# Fitting a helical minibinder to ribosomal protein bL25

This site asks one small binder to do two kinds of chemistry: cover exposed aromatic and aliphatic side chains while satisfying the polar backbone of the loops between them. The target is large ribosomal subunit protein bL25 from Desulfobacterales, and the binder is a 64-residue helical protein.

Target sequence: MEFIDLNATKRTSTGKGAARQLRRSDQIPAILYGQKFEPELLALSTKDLDLIFRKHGSERLFFNLIVEGDTASQRKALLKELQFNNVNGTLYHMDLHQVELDKEIRITVPLVTIGNSKGVELGGLLQLIRHKLEIVCLPEDIPDKIEVDVSDIDIGDSIHVSELTLPPGVTAPYDVNFTIVTVQQPKATTEKAEEEGEGEGEAEGEGEGEGEAEGTAEKKS

Starting binder: SELDRILRLIRKGPLQFYAAYMLFEQLLEENIHITVKQQRELYEAFENQDKDKVERIIKEIKNQ

Backbone model:
């Protein structure tokens, strides 16, 4: 994990007019908040941000904020949110959350499956029920993702949150042992099968069933 | 649509490409219709900053 230096200036003006004025100066408004102090209003250079994002793709970004005129302490922050115009892609606002290297933070990270499920090789359907997981760890221990190995699960099997292998230093707080991923038996379309055993049981190549859920792929939205 | 928003962002610049990534993660929480394979491939494509691959996969999701 690397903290990227980012220059910032304090601002006192808020509202649409102040935000438009900043953007005319190639700056955008930002807010730095934390658990124990009032939010701090900042302005950031669009040019500086563009250079940073050229070098750092989709990884989780951490900053050392260097606030003009305030050298008393370093402000370490994590990029929390970007707000942008949906039509032209102009960045409106950036939300930053203060982090301390010696304090645990609560953060949500993606769940990504790895491996090839035995059930899927036999025609099962792999479903990821939860795409993200809330974790607690020190900033230096934050993983980019939590990998879920599905190699050993078969049709009818599931993996629950308690069964996840978490990286060192990472814990996942949960109240209920919810399902992360499952492998389900594929179903024929309901339309043509109204029978038991047939999935269709009738001879017709009952197709051994694969059912030709033929229209299925065409029901994209 | 939100998938169209991703498509508009990925080629506008580095900041917008990262914003598209954040939007993709937000969409995963909203039960978008995506296969596990598509999810794996999208994460890889964003990680590698592969705009063409992201575009291709997002278009596949739109058409399914």
């Amino acid at each position: 994990m690397e903290f990227i230096d980012l220059n910032a200036t304090k601002r006192t003006s808020t509202g649409k007019g102040a935000a438009r004025q900043l953007r005319r100066s190639d700056q955008i408004p930002a807010i730095l908040y934390g658990q124990k102090f009032e939010p701090e209003l900042l302005a950031l250079s669009t040019k500086d941000l563009d250079l940073i994002f050229r070098k750092h793709g989709s990884e989780r970004l951490f900053f050392n904020l260097i606030v003009e005129g305030d050298t008393a302490s370093q402000r370490k922050a994590l990029l929390k949110e970007l707000q942008f115009n949906n039509v032209n892609g102009t960045l409106y606002h950036m939300d930053l959350h203060q982090v301390e290297l010696d304090k645990e933070i609560r953060i949500t990270v993606p769940l990504v499956t790895i491996g090839n499920s035995k059930g899927v090789e036999l025609g099962g359907l792999l479903q990821l029920i939860r795409h993200k997981l809330e974790i607690v760890c020190l900033p230096e221990d934050i993983p980019d993702k939590i990998e879920v190995d599905v190699s050993d699960i078969d049709i009818g099997d599931s993996i629950h949150v308690s069964e996840l292998t978490l990286p060192p230093g990472v814990t996942a707080p949960y109240d209920v042992n919810f399902t992360i991923v499952t492998v389900q038996q594929p179903k024929a379309t309901t339309e043509k099968a109204e029978e038991e055993g047939e999935g269709e049981g009738e001879a017709e190549g009952e197709g051994e069933g694969e059912g030709e859920a033929e229209g299925t792929a065409e029901k994209k939205s | 649509s939100e998938l169209d928003r991703i498509l508009r962002l990925i080629r506008k610049g580095p900041l917008q490409f990262y914003a598209a990534y954040m939007l993709f993660e937000q969409l995963l929480e909203e039960n978008i219709h995506i296969t596990v394979k598509q999810q794996r491939e999208l994460y890889e494509a964003f990680e590698n900053q592969d705009k063409d691959k992201v575009e291709r996969i997002i278009k596949e999701i739109k058409n399914q």

All structures and outcomes here are computed, and none has been checked by experiment. Each mutant is compared with the parent, the best design so far. Substitutions arrive together, so individual contributions can only be inferred.

## 1. R8Y+V36I+Y43W

Binder Arg8 hydrogen-bonds to the backbone of target Asn86. Val36 lies against target Thr113, Leu126 and Leu128, and Tyr43 against target Pro110 and Val112. Following these substitutions, the complex shows severely impaired predicted binding. No reliable pose emerges; enlarging two already fitted side chains may crowd helix 3.

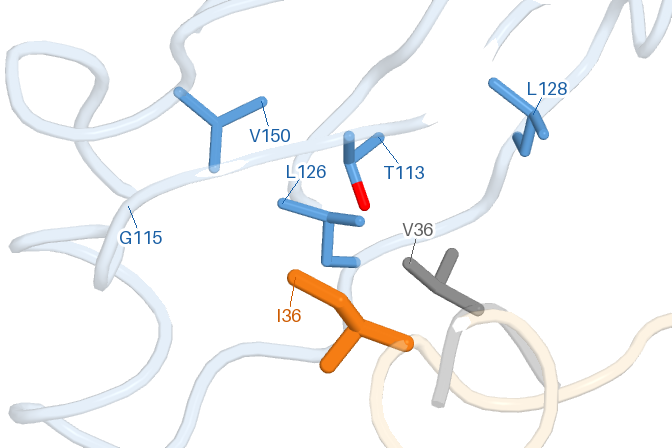
V36I near target Thr113, Leu126 and Leu128, with the old side chain gray, the new one orange and target residues blue. In every panel, a dashed line is a polar contact in that particular model; the discussion ignores those that don't recur across predictions.

## 2. E25M+R40L+F46Q

Binder Glu25 forms a salt bridge with target Lys132, Arg40 hydrogen-bonds to target Thr113 and Gly115, and Phe46's backbone bonds to target Ser58. Once these substitutions are introduced, the design is predicted to be a much weaker binder. Its placement is uncertain, but leucine cannot supply arginine's side-chain hydrogen bonds, a plausible cost.

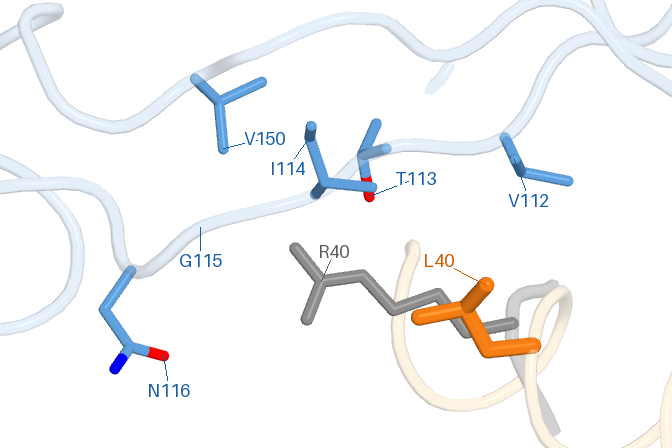
R40L beside target Thr113, Ile114 and Gly115.

## 3. R8Y+I34Q+F46D

Binder Arg8 and Phe46 bond to target Asn86 and Ser58, respectively, while Ile34 grazes target His131. Here's what this combination does: it sharply lowers predicted affinity. The complex is left ill-defined. Making two hydrophobic residues polar could weaken the binder's own fold.

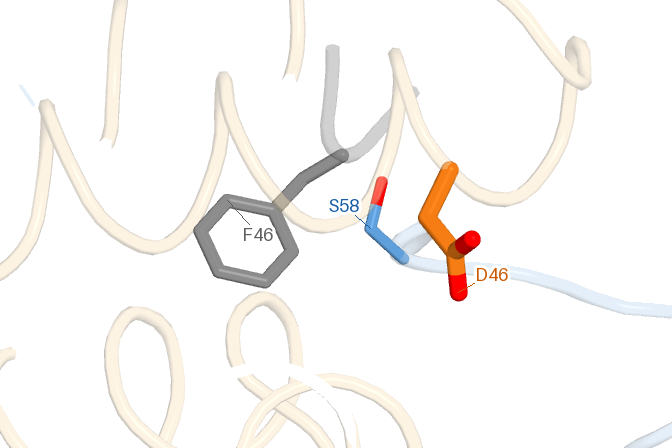
F46D, overlaid on the parent's pose, near target Ser58.

## 4. R8Y+Q16M+E47H

Binder Arg8 and Gln16 hydrogen-bond to the backbone of target Asn86 and Gly89, respectively, and Glu47's backbone bonds to target Ser58. This variant is predicted to bind worse. It has no dependable pose. Every mutant containing R8Y has lost ground, suggesting that tyrosine replaces arginine's reach poorly.

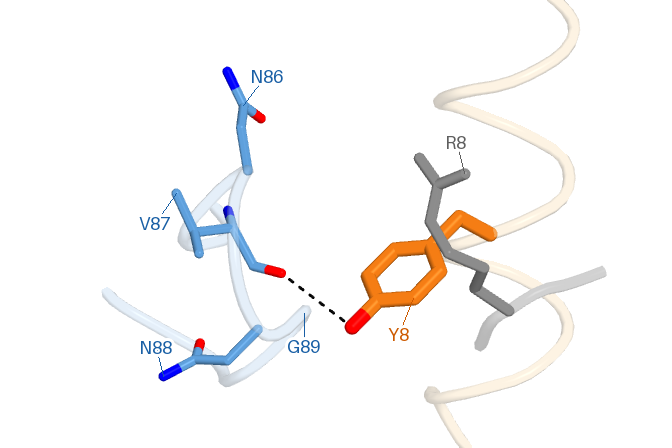
R8Y beside the target loop from Asn86 to Gly89.

## 5. R40Q+F46W+I61E

Binder Arg40 grips target residues Thr113 to Gly115, Phe46 meets target Ser58, and Ile61 makes no lasting target contact. Following these substitutions, modelled binding is greatly impaired. The docking is unresolved. Glutamine may be too short to reproduce arginine's network, though the other changes could disturb the fold.

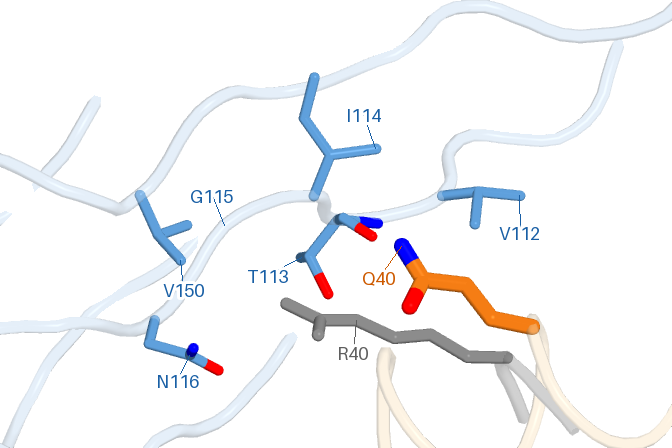
R40Q, overlaid on the parent's pose, near target Thr113 and Gly115.

## 6. L15F+E25R+Q64W

Binder Leu15 nestles among target Leu49, Phe53 and Leu91, Glu25 pairs with target Lys132, and Gln64 has no steady partner. With these substitutions, the binder is expected to be far weaker. No convincing arrangement appears. Phenylalanine may overfill the hydrophobic patch, and arginine could repel the target's lysine.

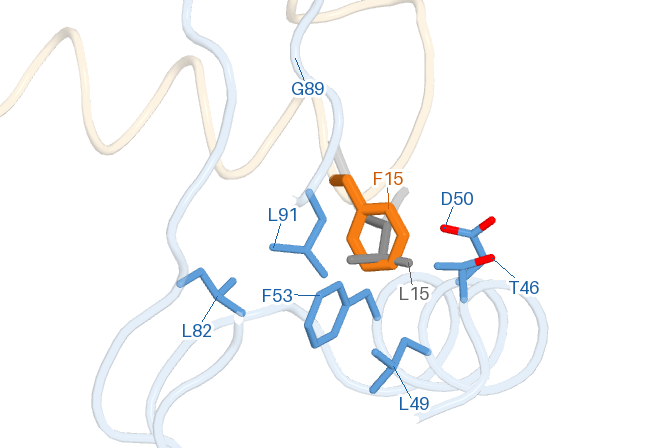
L15F among target Leu49, Phe53 and Leu91.

## 7. R5K+L15E+E29A

Binder Arg5 hydrogen-bonds to target Asn86, Leu15 covers the target's Phe53 patch, and Glu29 makes another salt bridge to target Lys132. Together, the substitutions lower predicted affinity steeply. The pose is uncertain, but burying a carboxylate among hydrocarbons, near target Asp50, would probably be costly.

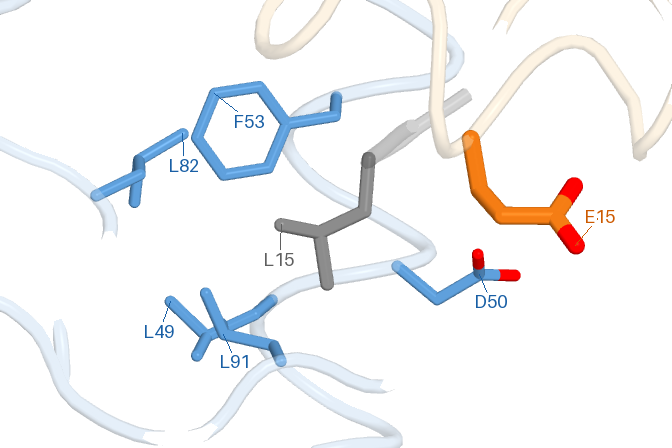
L15E, overlaid on the parent's pose, near target Asp50, Phe53 and Leu91.

## 8. K12L+M22W+Q49Y

Binder Lys12 bonds to the backbone of target Asn88, Met22 touches target Glu81 and Leu82, and Gln49 rests against target Gly57. This variant binds worse in the prediction. Its position is poorly determined; a rigid indole may not fit where flexible methionine does.

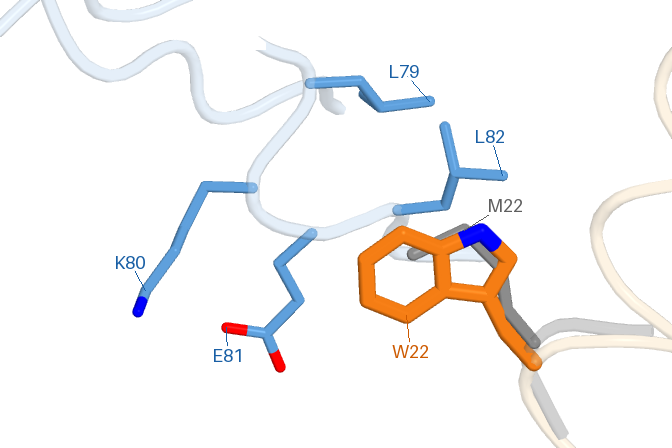
M22W beside target Glu81 and Leu82.

## 9. R5L+R11Y+V54I

Binder Arg5 both leans against and hydrogen-bonds to target Asn86, while Arg11 and Val54 have no persistent target contacts. Following these substitutions, the complex shows improved predicted binding, and this mutant becomes the parent.

Leu5 still touches target Asn86 without the hydrogen bond, Tyr11 and Ile54 make no steady contact, and binder Glu25 loses its backbone bond to target Lys132. These contacts do not explain the gain, which might come from a steadier binder fold.

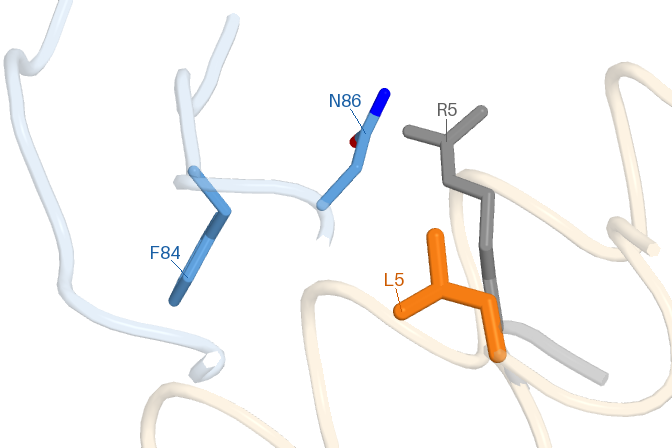
R5L near target Phe84 and Asn86.

## 10. A19V+E25D+Q39G

Binder Ala19 touches target Phe84, Glu25 now only brushes target Pro110, and Gln39 bonds to the backbone of target Leu111. Once these substitutions are made, the design becomes a much weaker binder by prediction. No trustworthy pose results. Glycine removes a side-chain hydrogen bond and, like aspartate, tends to destabilize helices.

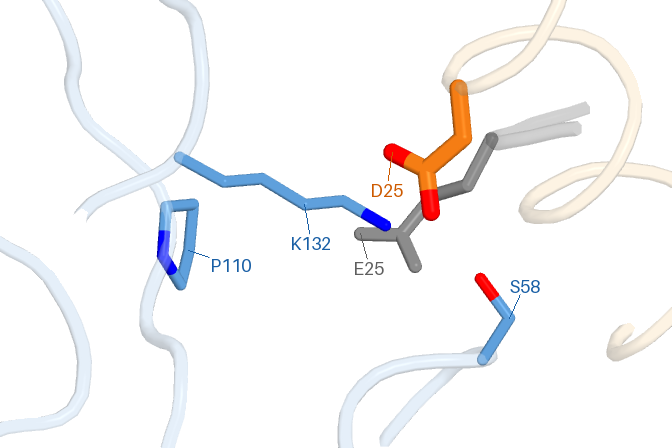
E25D near target Ser58, Pro110 and Lys132.

## 11. L15I+A19I+Y21F

Binder Leu15 contacts target Leu49, Asp50, Phe53 and Leu91; Ala19 touches target Phe84, and Tyr21 target Ser58. Here's what the combination does: it raises predicted affinity, giving a new parent.

All three replacements keep their partners. Binder Leu23 now reaches target Phe84 and Arg8 bonds to the backbone of target Val87, while contacts from binder Tyr18, Met22 and Gln49 to target Ser58, Glu81 and Gly57, respectively, lapse. Ile19 plausibly covers the target's Phe84 better than alanine. That also suggests branching at position 19 was not the problem in mutant 10.

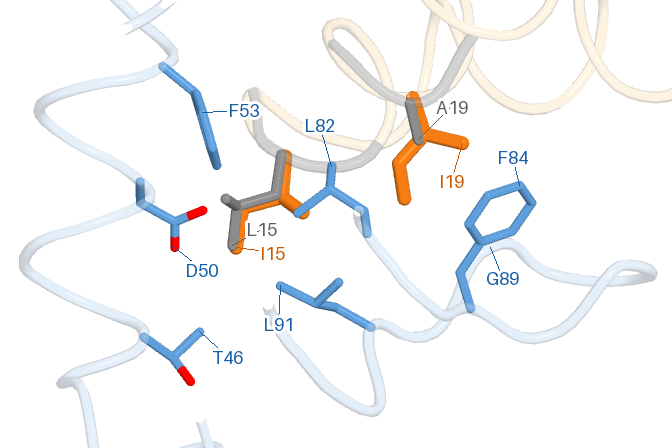
L15I+A19I near target Phe53, Phe84 and Leu91.

## 12. I15R+Q16H+Q49H

Binder Ile15 occupies the target's Phe53 patch, while Gln16 and Gln49 bond to the backbone of target Gly89 and Arg54, respectively. This variant is predicted to bind far worse. It finds no settled pose. With mutant 7, this suggests that position 15 tolerates neither sign of charge.

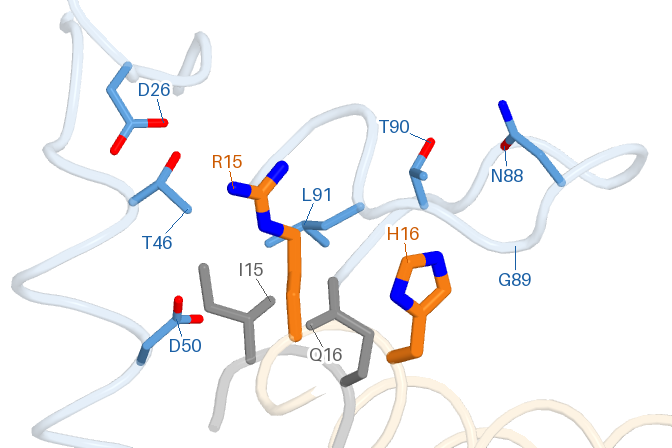
I15R+Q16H near target Asp50, Gly89 and Leu91.

## 13. Y18R+M22V+E47K

Binder Tyr18 contacts target Phe53, Gly57, Leu61, Leu79 and Leu82 and bonds to the backbone of target Glu59. Met22 touches target Leu82, and Glu47 skims target Ser58. Following these substitutions, predicted binding improves, and the mutant is carried forward.

Arg18 keeps target Phe53, Leu61 and the Glu59 bond, touches Ser58 and adds a bond to the His56 backbone. Its aliphatic stem probably suits the nonpolar surface while its guanidinium satisfies loop carbonyls. Val22 shifts to target Phe84, and Lys47 stays marginal. Binder Leu5 gains target Asn88 and Ile19 gains target Leu91, whereas Lys12 and Gln16 lose their hydrogen bonds to the target.

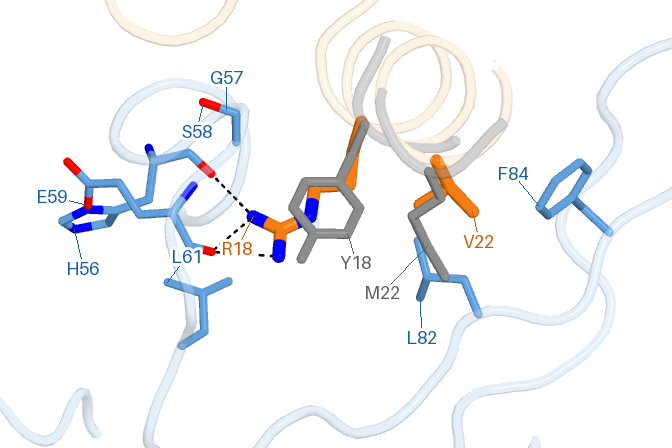
Y18R+M22V near target His56, Glu59, Leu61 and Phe84.

## 14. R18Y+V36E+Q49E

Binder Arg18 bonds to target His56 and Glu59, Val36 sits against target Thr113, Leu126 and Leu128, and Gln49 bonds to target Arg54. With these substitutions, the binder is predicted to be much weaker.

Tyr18 recovers its former contacts but forfeits target His56. Glu36 hydrogen-bonds to target Thr113 and retains Leu126 but loses Leu128, and Glu49 scarcely reaches target Arg54. Binder Arg40 loses its bond to the backbone of target Thr113, and binder Phe17 leaves target Gly57. Since Tyr18 served earlier parents, the charge beside the target's leucines is a likelier main cause.

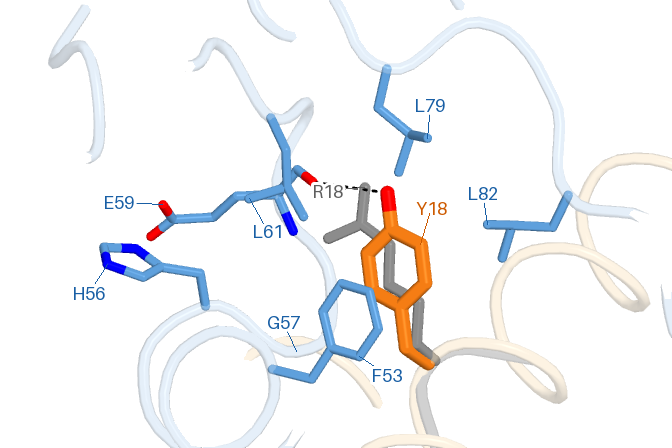
R18Y among target Phe53, His56, Glu59 and Leu61.

## 15. L5M+L9A+L28E

Binder Leu5 lies along target Asn86 to Asn88, Leu9 touches target Gly89, and Leu28 rests against target His131 with a backbone hydrogen bond. The combination cuts predicted affinity sharply. The geometry is unclear, but alanine and glutamate probably give up useful nonpolar coverage.

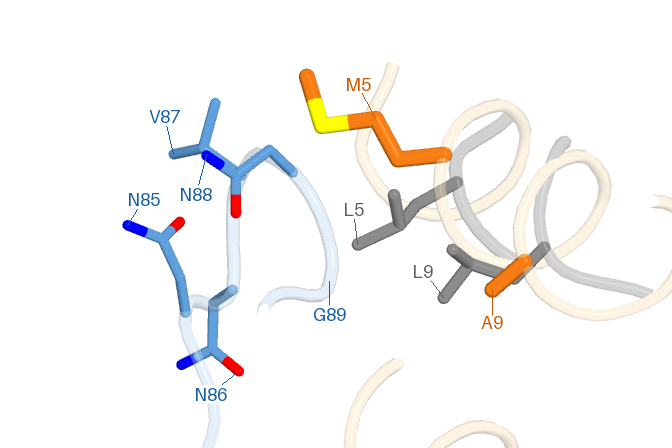
L5M+L9A, overlaid on the parent's pose, beside target Asn85 to Gly89.

## 16. L9Y+Q16F+K47Q

Binder Leu9 meets target Gly89, which Gln16 only grazes, and Lys47 lightly touches target Ser58. This variant is expected to bind far worse. No firm pose is obtained; two added aromatic rings may crowd the target's Gly89 loop.

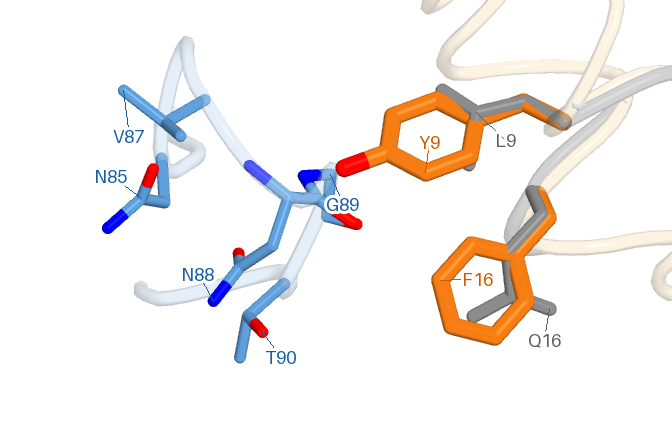
L9Y+Q16F near target Asn88, Gly89 and Thr90.

## What this target wants

The best design is mutant 13, combining R5L+R11Y+V54I, L15I+A19I+Y21F and Y18R+M22V+E47K. Its interface is confidently modelled, and its predicted binding is far better than the starting binder's.

Final binder: SELDLILRLIYKGPIQFRIAFVLFEQLLEENIHITVKQQRELYEAFKNQDKDKIERIIKEIKNQ

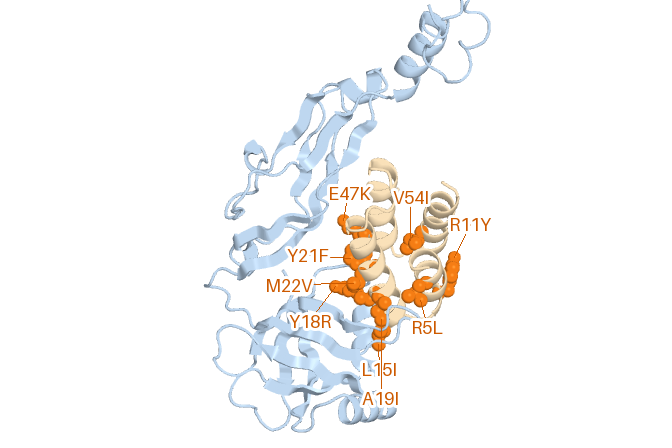
The final complex, with the target pale blue, the binder pale orange and side chains that differ from the start as orange spheres.

The predictions favor an aliphatic face on helix 2: binder Ile15 against target Leu49, Phe53 and Leu91, and Ile19, Val22 and Leu23 around target Phe84. Alongside, binder Arg18 combines nonpolar contact with hydrogen bonds to the backbone of target His56 and Glu59.

On helix 1, they favor leucines at positions 5 and 9 against the target's Asn86 to Gly89 loop, with Arg8 bonding to its backbone. On helix 3, they favor compact Val36 against target Leu126 and Leu128, Tyr43 over target Pro110 and Val112, and the hydrogen-bond donors Gln39 and Arg40 facing the target backbone from Leu111 to Gly115.

They disfavor charge at binder positions 15 and 36, aromatic bulk at 8, 9, 15 and 22, and replacing Arg40, although each of these changes was tried only in combination with others.